# Interface mutations in a nanobody modelled against a DUF3010 family protein

The target is a DUF3010 family protein from Bacteroidota, and the sequence used may represent one domain of it.

Target sequence: MKVIAIDINGSRVIFYAVERLADGSFANITGGFKSITVKDDYDNEEIREFQSTVHSFFDNLNPDRIGVIKRMTKGMFAASPVSFKLEGLIQCYKNRDIEFISPVTLTAHFKKNAFTLAPQFNYQTDAARLAQYLFS

Starting nanobody (VHH) sequence: EVQLVESGGGLVQPGGSLRLSCAASGGISDLNAVGWFRQAPGKEREFVAAIFELEDRTAYADSVKGRFTISADNSKNTAYLQMNSLKPEDTAVYYCAKLLYYVPDDWGQGTLVTVSS

Structure prediction before any mutation:
Amino acid sequence: MKVIAIDINGSRVIFYAVERLADGSFANITGGFKSITVKDDYDNEEIREFQSTVHSFFDNLNPDRIGVIKRMTKGMFAASPVSFKLEGLIQCYKNRDIEFISPVTLTAHFKKNAFTLAPQFNYQTDAARLAQYLFS
Amino acid sequence: EVQLVESGGGLVQPGGSLRLSCAASGGISDLNAVGWFRQAPGKEREFVAAIFELEDRTAYADSVKGRFTISADNSKNTAYLQMNSLKPEDTAVYYCAKLLYYVPDDWGQGTLVTVSS
């Protein structure tokens, strides 16, 4: 079973991919594709390249589940407009539905369950928590 | 489990300043997203300020804008709340929390700030 977890921060999209192996252990299968930053979301070629690159990453891993941490659209804590543009391009992936998981759901889950994955980089921590959640 | 310890509270006169510290240790102790909250006697805990390092962004409650400044030093795993121009209505126990986006996940024990003549 393979999952891809996605954490969107402004114009930066962070990935964490995990496979549960036959012996029940977890392998980090993210590889070198840890994040993408879009520099100019008014550049049509950059936006096309973002979508193509992300969808190819999904195709290459062939995951059972793909999750994005859900963000607020309104108020003091609303995520930036560019982040929702990138989210929409991710959501257009045709070969598997994207799941949207709220931070409330994640925090509640990890109050009852230990976080046991070990992301290589600190910035991957939230995506790794979502990845572990997707196996539950 | 991450542990958060607040310090720097105390008694101060109106118009005075205090700097609160929130030190993180244990578990995953990064402070990529940190919030300060406060609870006055008989009231609900309310949001004060937050810093989101990955987005290079801060947020403040209207009641503290221009007077309070949140910052973080990840080399020390510590977040700070600089409180200037303090008023009696700022009297509260101040809590720091590690945030998952906008949701408090881990809390400190609190530090008391009293603003009184």

The site combines a loop region (target Lys70 to Ser80), strand residues including Asn9 and Ile69, and helical surfaces around Pro103 to Thr107 and Asn122 to Arg129. Numbering is sequential along each chain and follows no antibody scheme. All structures and effects come from a prediction model, with no binding measured. Each mutant is compared with the parent sequence, the best design up to that point, and all mutations are in the nanobody.

## 1. D30Y/L100T

Asp30 in CDR1 touches target Asn122, while Leu100 in CDR3 lies against target Pro103, Leu106, Thr107 and Asp126. The pair is predicted to weaken affinity greatly and is discarded. No reliable complex emerges. A polar threonine may suit this partly hydrophobic patch poorly, or tyrosine may crowd position 30.

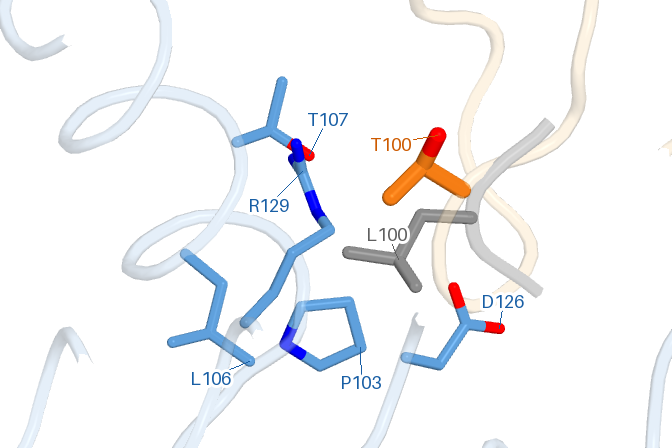
L100T near target Pro103, Leu106, Thr107, Asp126 and Arg129, with the old side chain gray, the new one orange and target residues blue. The close-ups each come from a single predicted structure, whose polar contacts are dashed; the discussion ignores those that don't recur across predictions.

## 2. R57K

Arg57 in CDR2 only grazes target Met76, Phe77 and Ala78. The computed effect on binding is favorable, and this mutant becomes the parent sequence. Lys57 hydrogen-bonds to the target Ala78 backbone, and binder Glu53 reaches target Ala79, although Glu55 loses its contacts with target Asn9 and Gly10. The compact lysine amine probably fits the loop backbone better than a broad guanidinium group.

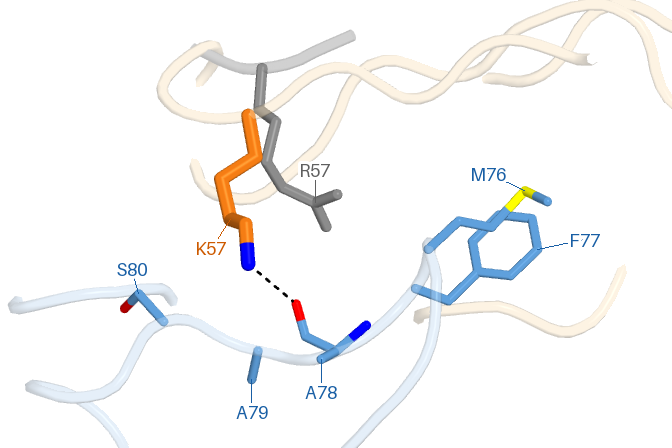
R57K beside target Met76, Phe77, Ala78, Ala79 and Ser80.

## 3. F52D/P104Q

Phe52 in CDR2 rests against target Phe77, and Pro104 in CDR3 skims target Thr107. The model shows a large regression from the parent sequence, which is retained. The binding mode becomes uncertain. Replacing an aromatic contact with a charge could be responsible, as could losing the proline that stiffens CDR3.

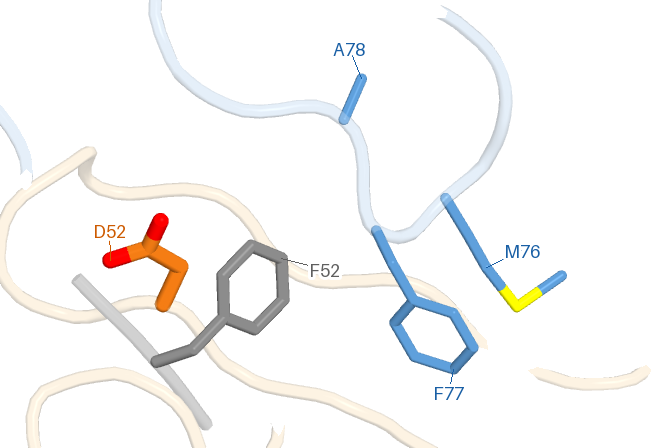
F52D near target Met76, Phe77 and Ala78.

## 4. K57M/Y102F/V103Y

Lys57 bonds to the target Ala78 backbone. In CDR3, Tyr102 contacts target Met72, Phe77 and Pro103, and Val103 contacts target Pro103, Val104 and Thr107. Predicted affinity falls sharply, and the mutations are dropped. The model cannot place this mutant with confidence. Methionine cannot replace the lysine hydrogen bond, but the lost hydroxyl at 102 or added bulk at 103 may also matter.

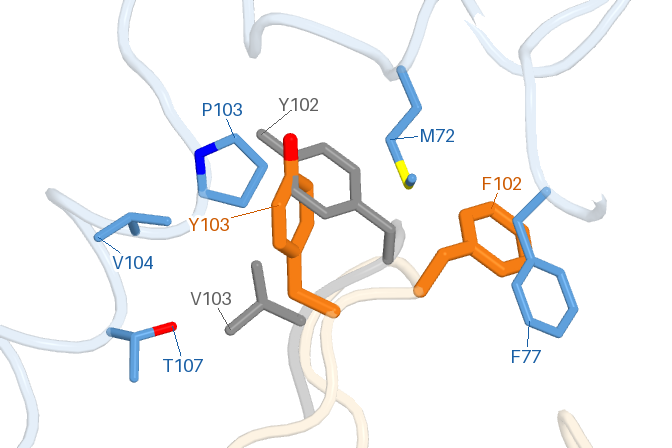
Y102F and V103Y among target Met72, Phe77, Pro103, Val104 and Thr107.

## 5. K57N/Y102R

Lys57 supplies the bond to target Ala78, and the Tyr102 ring lies among target Met72, Phe77 and Pro103. The computed effect is strongly unfavorable, so the parent sequence stands. No dependable pose is found. Asparagine may be too short to reach Ala78, and the effect of arginine cannot be separated from this.

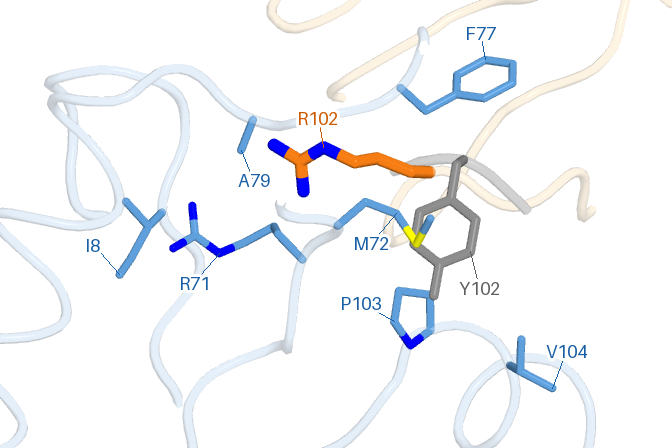
Y102R, laid onto the parent's pose, with target Ile8, Arg71, Met72, Phe77, Ala79, Pro103 and Val104.

## 6. F52E

Phe52 makes an aromatic contact with target Phe77. Glutamate here gives a large predicted regression and is not kept. The complex again lacks a trustworthy pose. Because the mutation is made alone, it suggests that this parent depends on the ring at 52 or cannot accommodate an acid there.

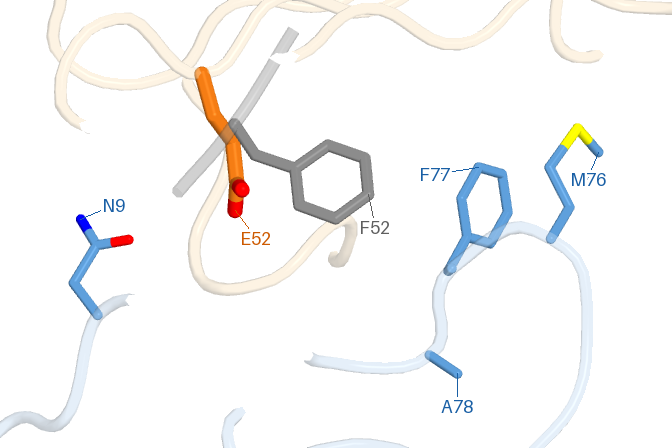
F52E near target Asn9, Met76, Phe77 and Ala78.

## 7. L54M/L100V/D105L

Leu54 in CDR2 touches target Asn9 and Arg12, and Leu100 touches target Pro103, Leu106 and Asp126. Asp105 in CDR3 forms a salt bridge with target Arg129. Predicted affinity stays about level, and the parent sequence is kept. Met54 meets target Asn9 and Ile14, Val100 meets Pro103 and Thr107, and Leu105 lies against Thr107 and Arg129. Nonpolar replacements appear tolerated here, though gains and losses may cancel.

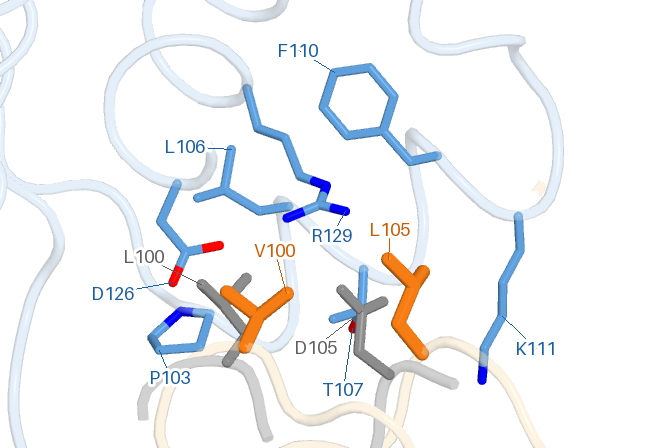
L100V and D105L with target Pro103, Leu106, Thr107, Phe110, Lys111, Asp126 and Arg129.

## 8. S29V/Y101G

Ser29 in CDR1 bonds through its backbone to target Asn122. Tyr101 in CDR3 bonds to the target Ile8 backbone and leans on Arg71. The modelled effect is favorable, and both mutations are carried forward.

Val29 keeps the backbone bond, whereas Gly101 only brushes target Pro103 and Asp126. Binder Asn32 gains a bond to the target Asn122 backbone, Leu54 reaches target Tyr123, and Asp30 no longer sits close to the like-charged target Asp126. Removing the ring may let the loops settle better, but neither mutation is tested alone.

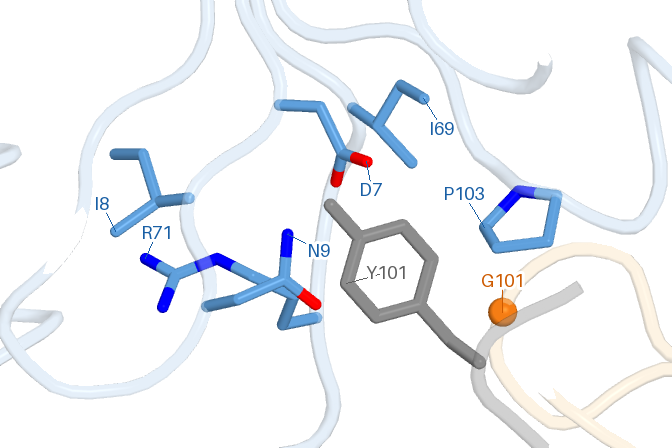
Y101G near target Asp7, Ile8, Asn9, Ile69, Arg71 and Pro103.

## 9. D30S/Y102R

Asp30 touches target Asn122 and Thr125, and Tyr102 contacts target Met72, Phe77 and Pro103. The pair is a predicted improvement and becomes the parent sequence.

The pose shifts, and binder Phe52 largely leaves target Phe77. Ser30 retains the Thr125 contact, while Arg102 runs along target Met72, Phe77 and Ala79 and bonds to the Ala78 backbone. Arginine plausibly suits this loop by combining a long aliphatic stem with hydrogen-bond donors. Unlike in mutant 5, it is accompanied by Lys57, Gly101, Val29 and Ser30, any of which could explain the different result.

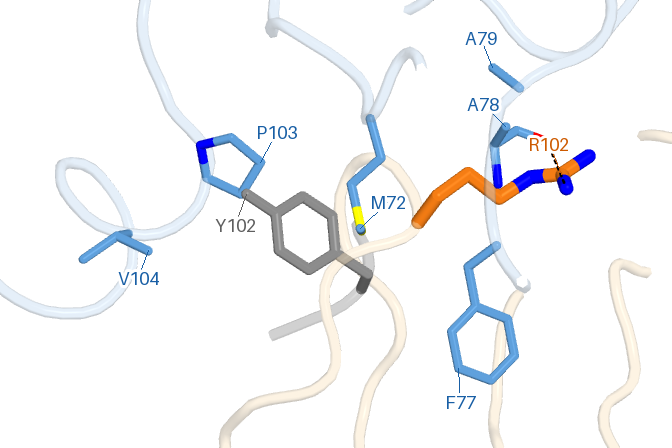
Y102R among target Met72, Phe77, Ala78, Ala79, Pro103 and Val104.

## 10. F52E/E53S/D106V

Phe52 now only grazes target Phe77, neighboring Glu53 has no persistent target contact, and Asp106 in CDR3 skims target Thr107. Predicted affinity improves, and all three mutations are adopted.

Glu52 lies against Phe77, while Ser53 and Val106 make no stable target contact. Binder Ala50 also reaches Phe77, and Glu55 bonds to target Ser80 and the Gly10 backbone. The contrast with mutant 6 may arise because the ring at 52 has already disengaged, or because E53S removes an adjacent negative charge.

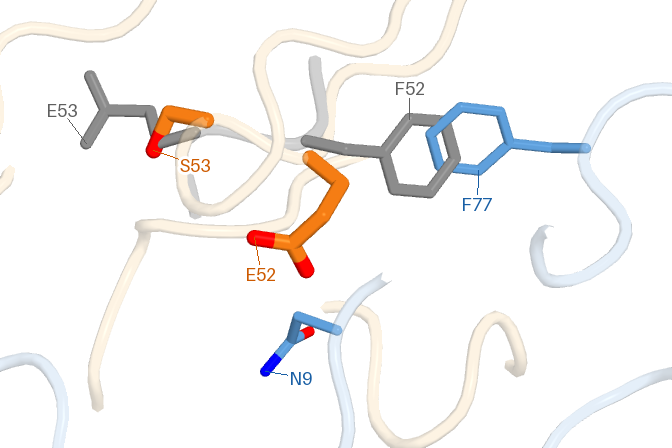
F52E and E53S near target Asn9 and Phe77.

## 11. E52R/D105E

Glu52 contacts target Phe77, and Asp105 bonds to target Thr107 and pairs with Arg129. The computed effect is unfavorable, and neither mutation is kept.

Arg52 bonds to the backbone of target Met76, Phe77 and Ala78. Glu105 preserves both polar interactions but approaches the like-charged target Asp126. The pose shifts, and binder Ile28, Ser30 and Leu54 lose target Phe115, Thr125 and Tyr123, respectively. These losses and the repulsion may outweigh the new bonds.

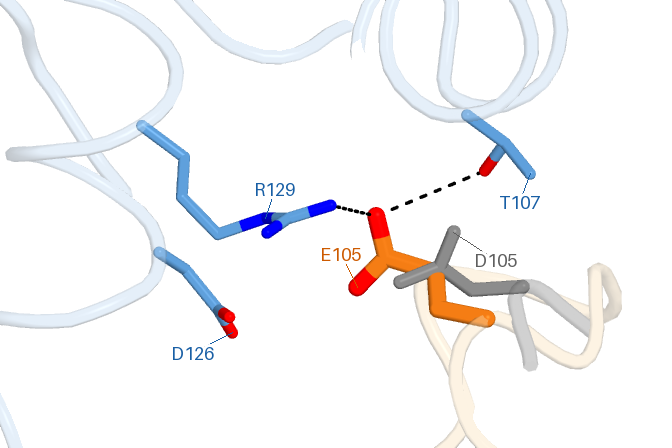
D105E with target Thr107, Asp126 and Arg129.

## 12. L99K

Leu99 in CDR3 sits against target Phe77. Lysine produces a large predicted regression and is rejected. No convincing complex is obtained. The likely cause is that a charged side chain replaces a hydrophobic partner of the Phe77 ring.

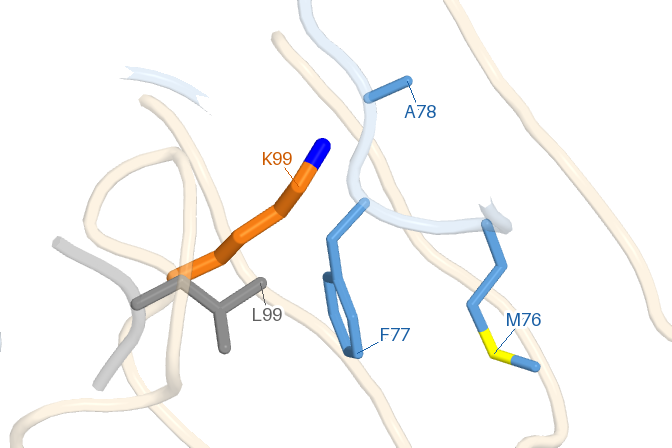
L99K near target Met76, Phe77 and Ala78.

## 13. E52Q/L54Q/T58A

In CDR2, Glu52 contacts target Phe77, Leu54 contacts target Asn9 and Tyr123, and Thr58 lightly touches Phe77. The mutant is predicted to bind more weakly and is set aside. The pose moves, and Gln52 adds a bond to the target Ala78 backbone, while Ala58 makes no lasting contact. Gln54 keeps Asn9 but loses Tyr123, a possible cost of replacing leucine with a polar residue.

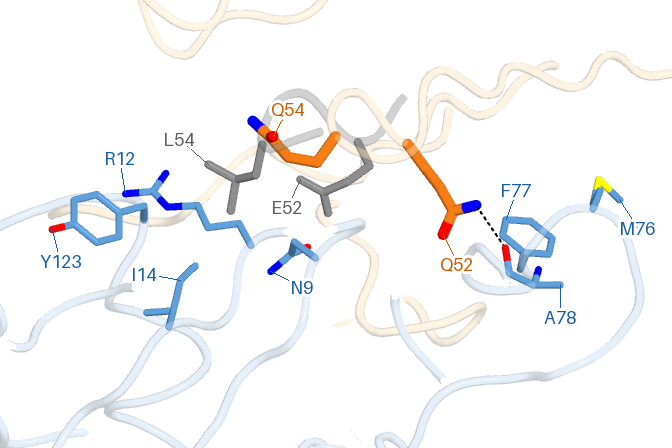
E52Q and L54Q with target Asn9, Arg12, Ile14, Met76, Phe77, Ala78 and Tyr123.

## 14. D105T

Asp105 hydrogen-bonds to target Thr107 and forms a salt bridge with Arg129. The computed effect is roughly neutral, so the parent sequence remains. Thr105 simply rests against Thr107. The backbone of binder Ile28 gains a bond to Arg129, while Lys57 loses its bond to target Ala78. As in mutant 7, the salt bridge appears dispensable.

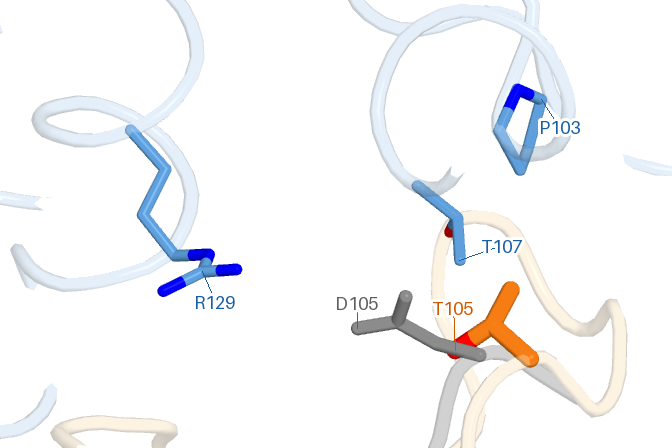
D105T near target Pro103, Thr107 and Arg129.

## 15. S30H

Ser30 touches target Thr125. Histidine is a predicted regression and is not carried forward. His30 reaches both Asn122 and Thr125, but binder Leu54 loses target Tyr123, and binder Lys98 comes close to the like-charged target Arg129. The larger ring probably disturbs the fit elsewhere.

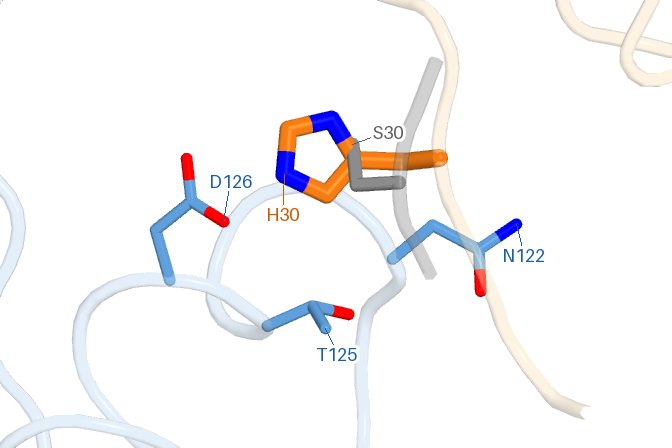
S30H beside target Asn122, Thr125 and Asp126.

## 16. L54V/D105E

Leu54 contacts target Asn9 and Tyr123, and Asp105 engages target Thr107 and Arg129. Predicted affinity drops sharply, and the pair is discarded. Val54 exchanges Tyr123 for Arg12, Glu105 keeps its polar interactions, and binder Lys98 again nears Arg129. Valine may be too short to reach Tyr123, but the contacts do not fully explain so large a loss.

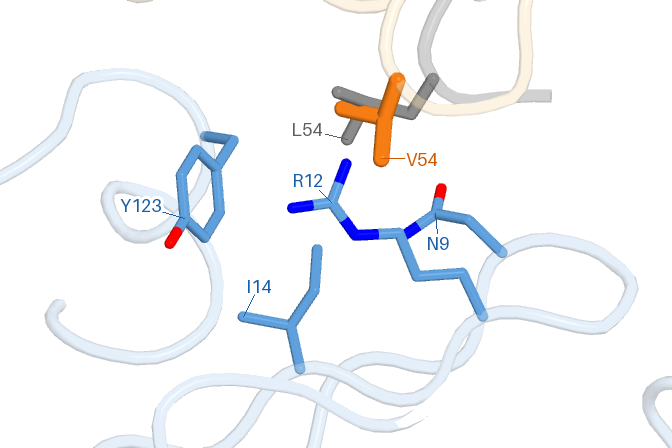
L54V with target Asn9, Arg12, Ile14 and Tyr123.

## 17. A50D/I51D

In CDR2, Ala50 lies against target Phe77 and Ile51 touches it lightly. The computed effect is strongly unfavorable, and the parent sequence is retained. The model finds no secure pose. Two more acids beside Glu52 probably suit the aromatic ring poorly, and losing Ile51 may also disturb the nanobody's own core.

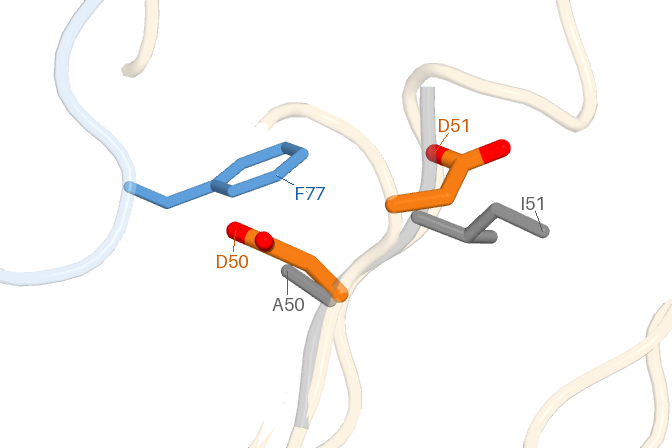
A50D and I51D, laid onto the parent's pose, near target Phe77.

## Best design and what the predictions favor

Mutant 10 is the best design overall. It carries S29V/D30S/F52E/E53S/R57K/Y101G/Y102R/D106V, has a confidently modelled interface, and is predicted to bind far better than the starting nanobody.

Final sequence: EVQLVESGGGLVQPGGSLRLSCAASGGIVSLNAVGWFRQAPGKEREFVAAIESLEDKTAYADSVKGRFTISADNSKNTAYLQMNSLKPEDTAVYYCAKLLGRVPDVWGQGTLVTVSS

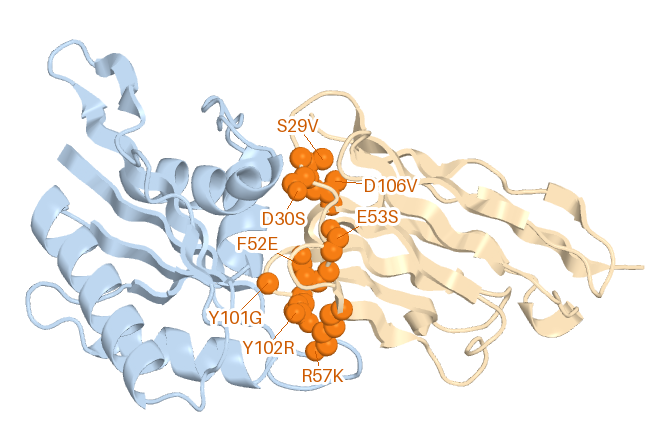
The final complex, with the target pale blue, the nanobody pale orange and side chains that differ from the start shown as orange spheres.

The predictions favor a binder that surrounds target Phe77, here with Ala50, Glu52, Lys57, Ala59, Leu99 and Arg102. Positions 50 and 99 appear to need nonpolar side chains, whereas long hydrogen-bond donors at 57 and 102 reach the target Ala78 backbone. Only R57K shows a predicted gain in isolation, and Glu52 and Arg102 succeed only in certain sequence contexts.

Binder Leu100 covers target Ile69, Pro103 and Leu106, with Val103 also on Pro103, and Gly101 bonds backbone to backbone with target Met72. Position 54 seems best served by a hydrophobic residue long enough to span target Asn9 and Tyr123, and position 30 by a small one beside target Thr125. The salt bridge from position 105 to target Arg129 appears optional, although both mutants containing Glu105 fare worse.

The predictions disfavor lysine at 99, acids at 50 and 51 together, bulky rings at 30, and changes that bring like charges near target Asp126 or Arg129. Extra hydrogen bonds do not appear to compensate when the binder loses its contact with target Tyr123.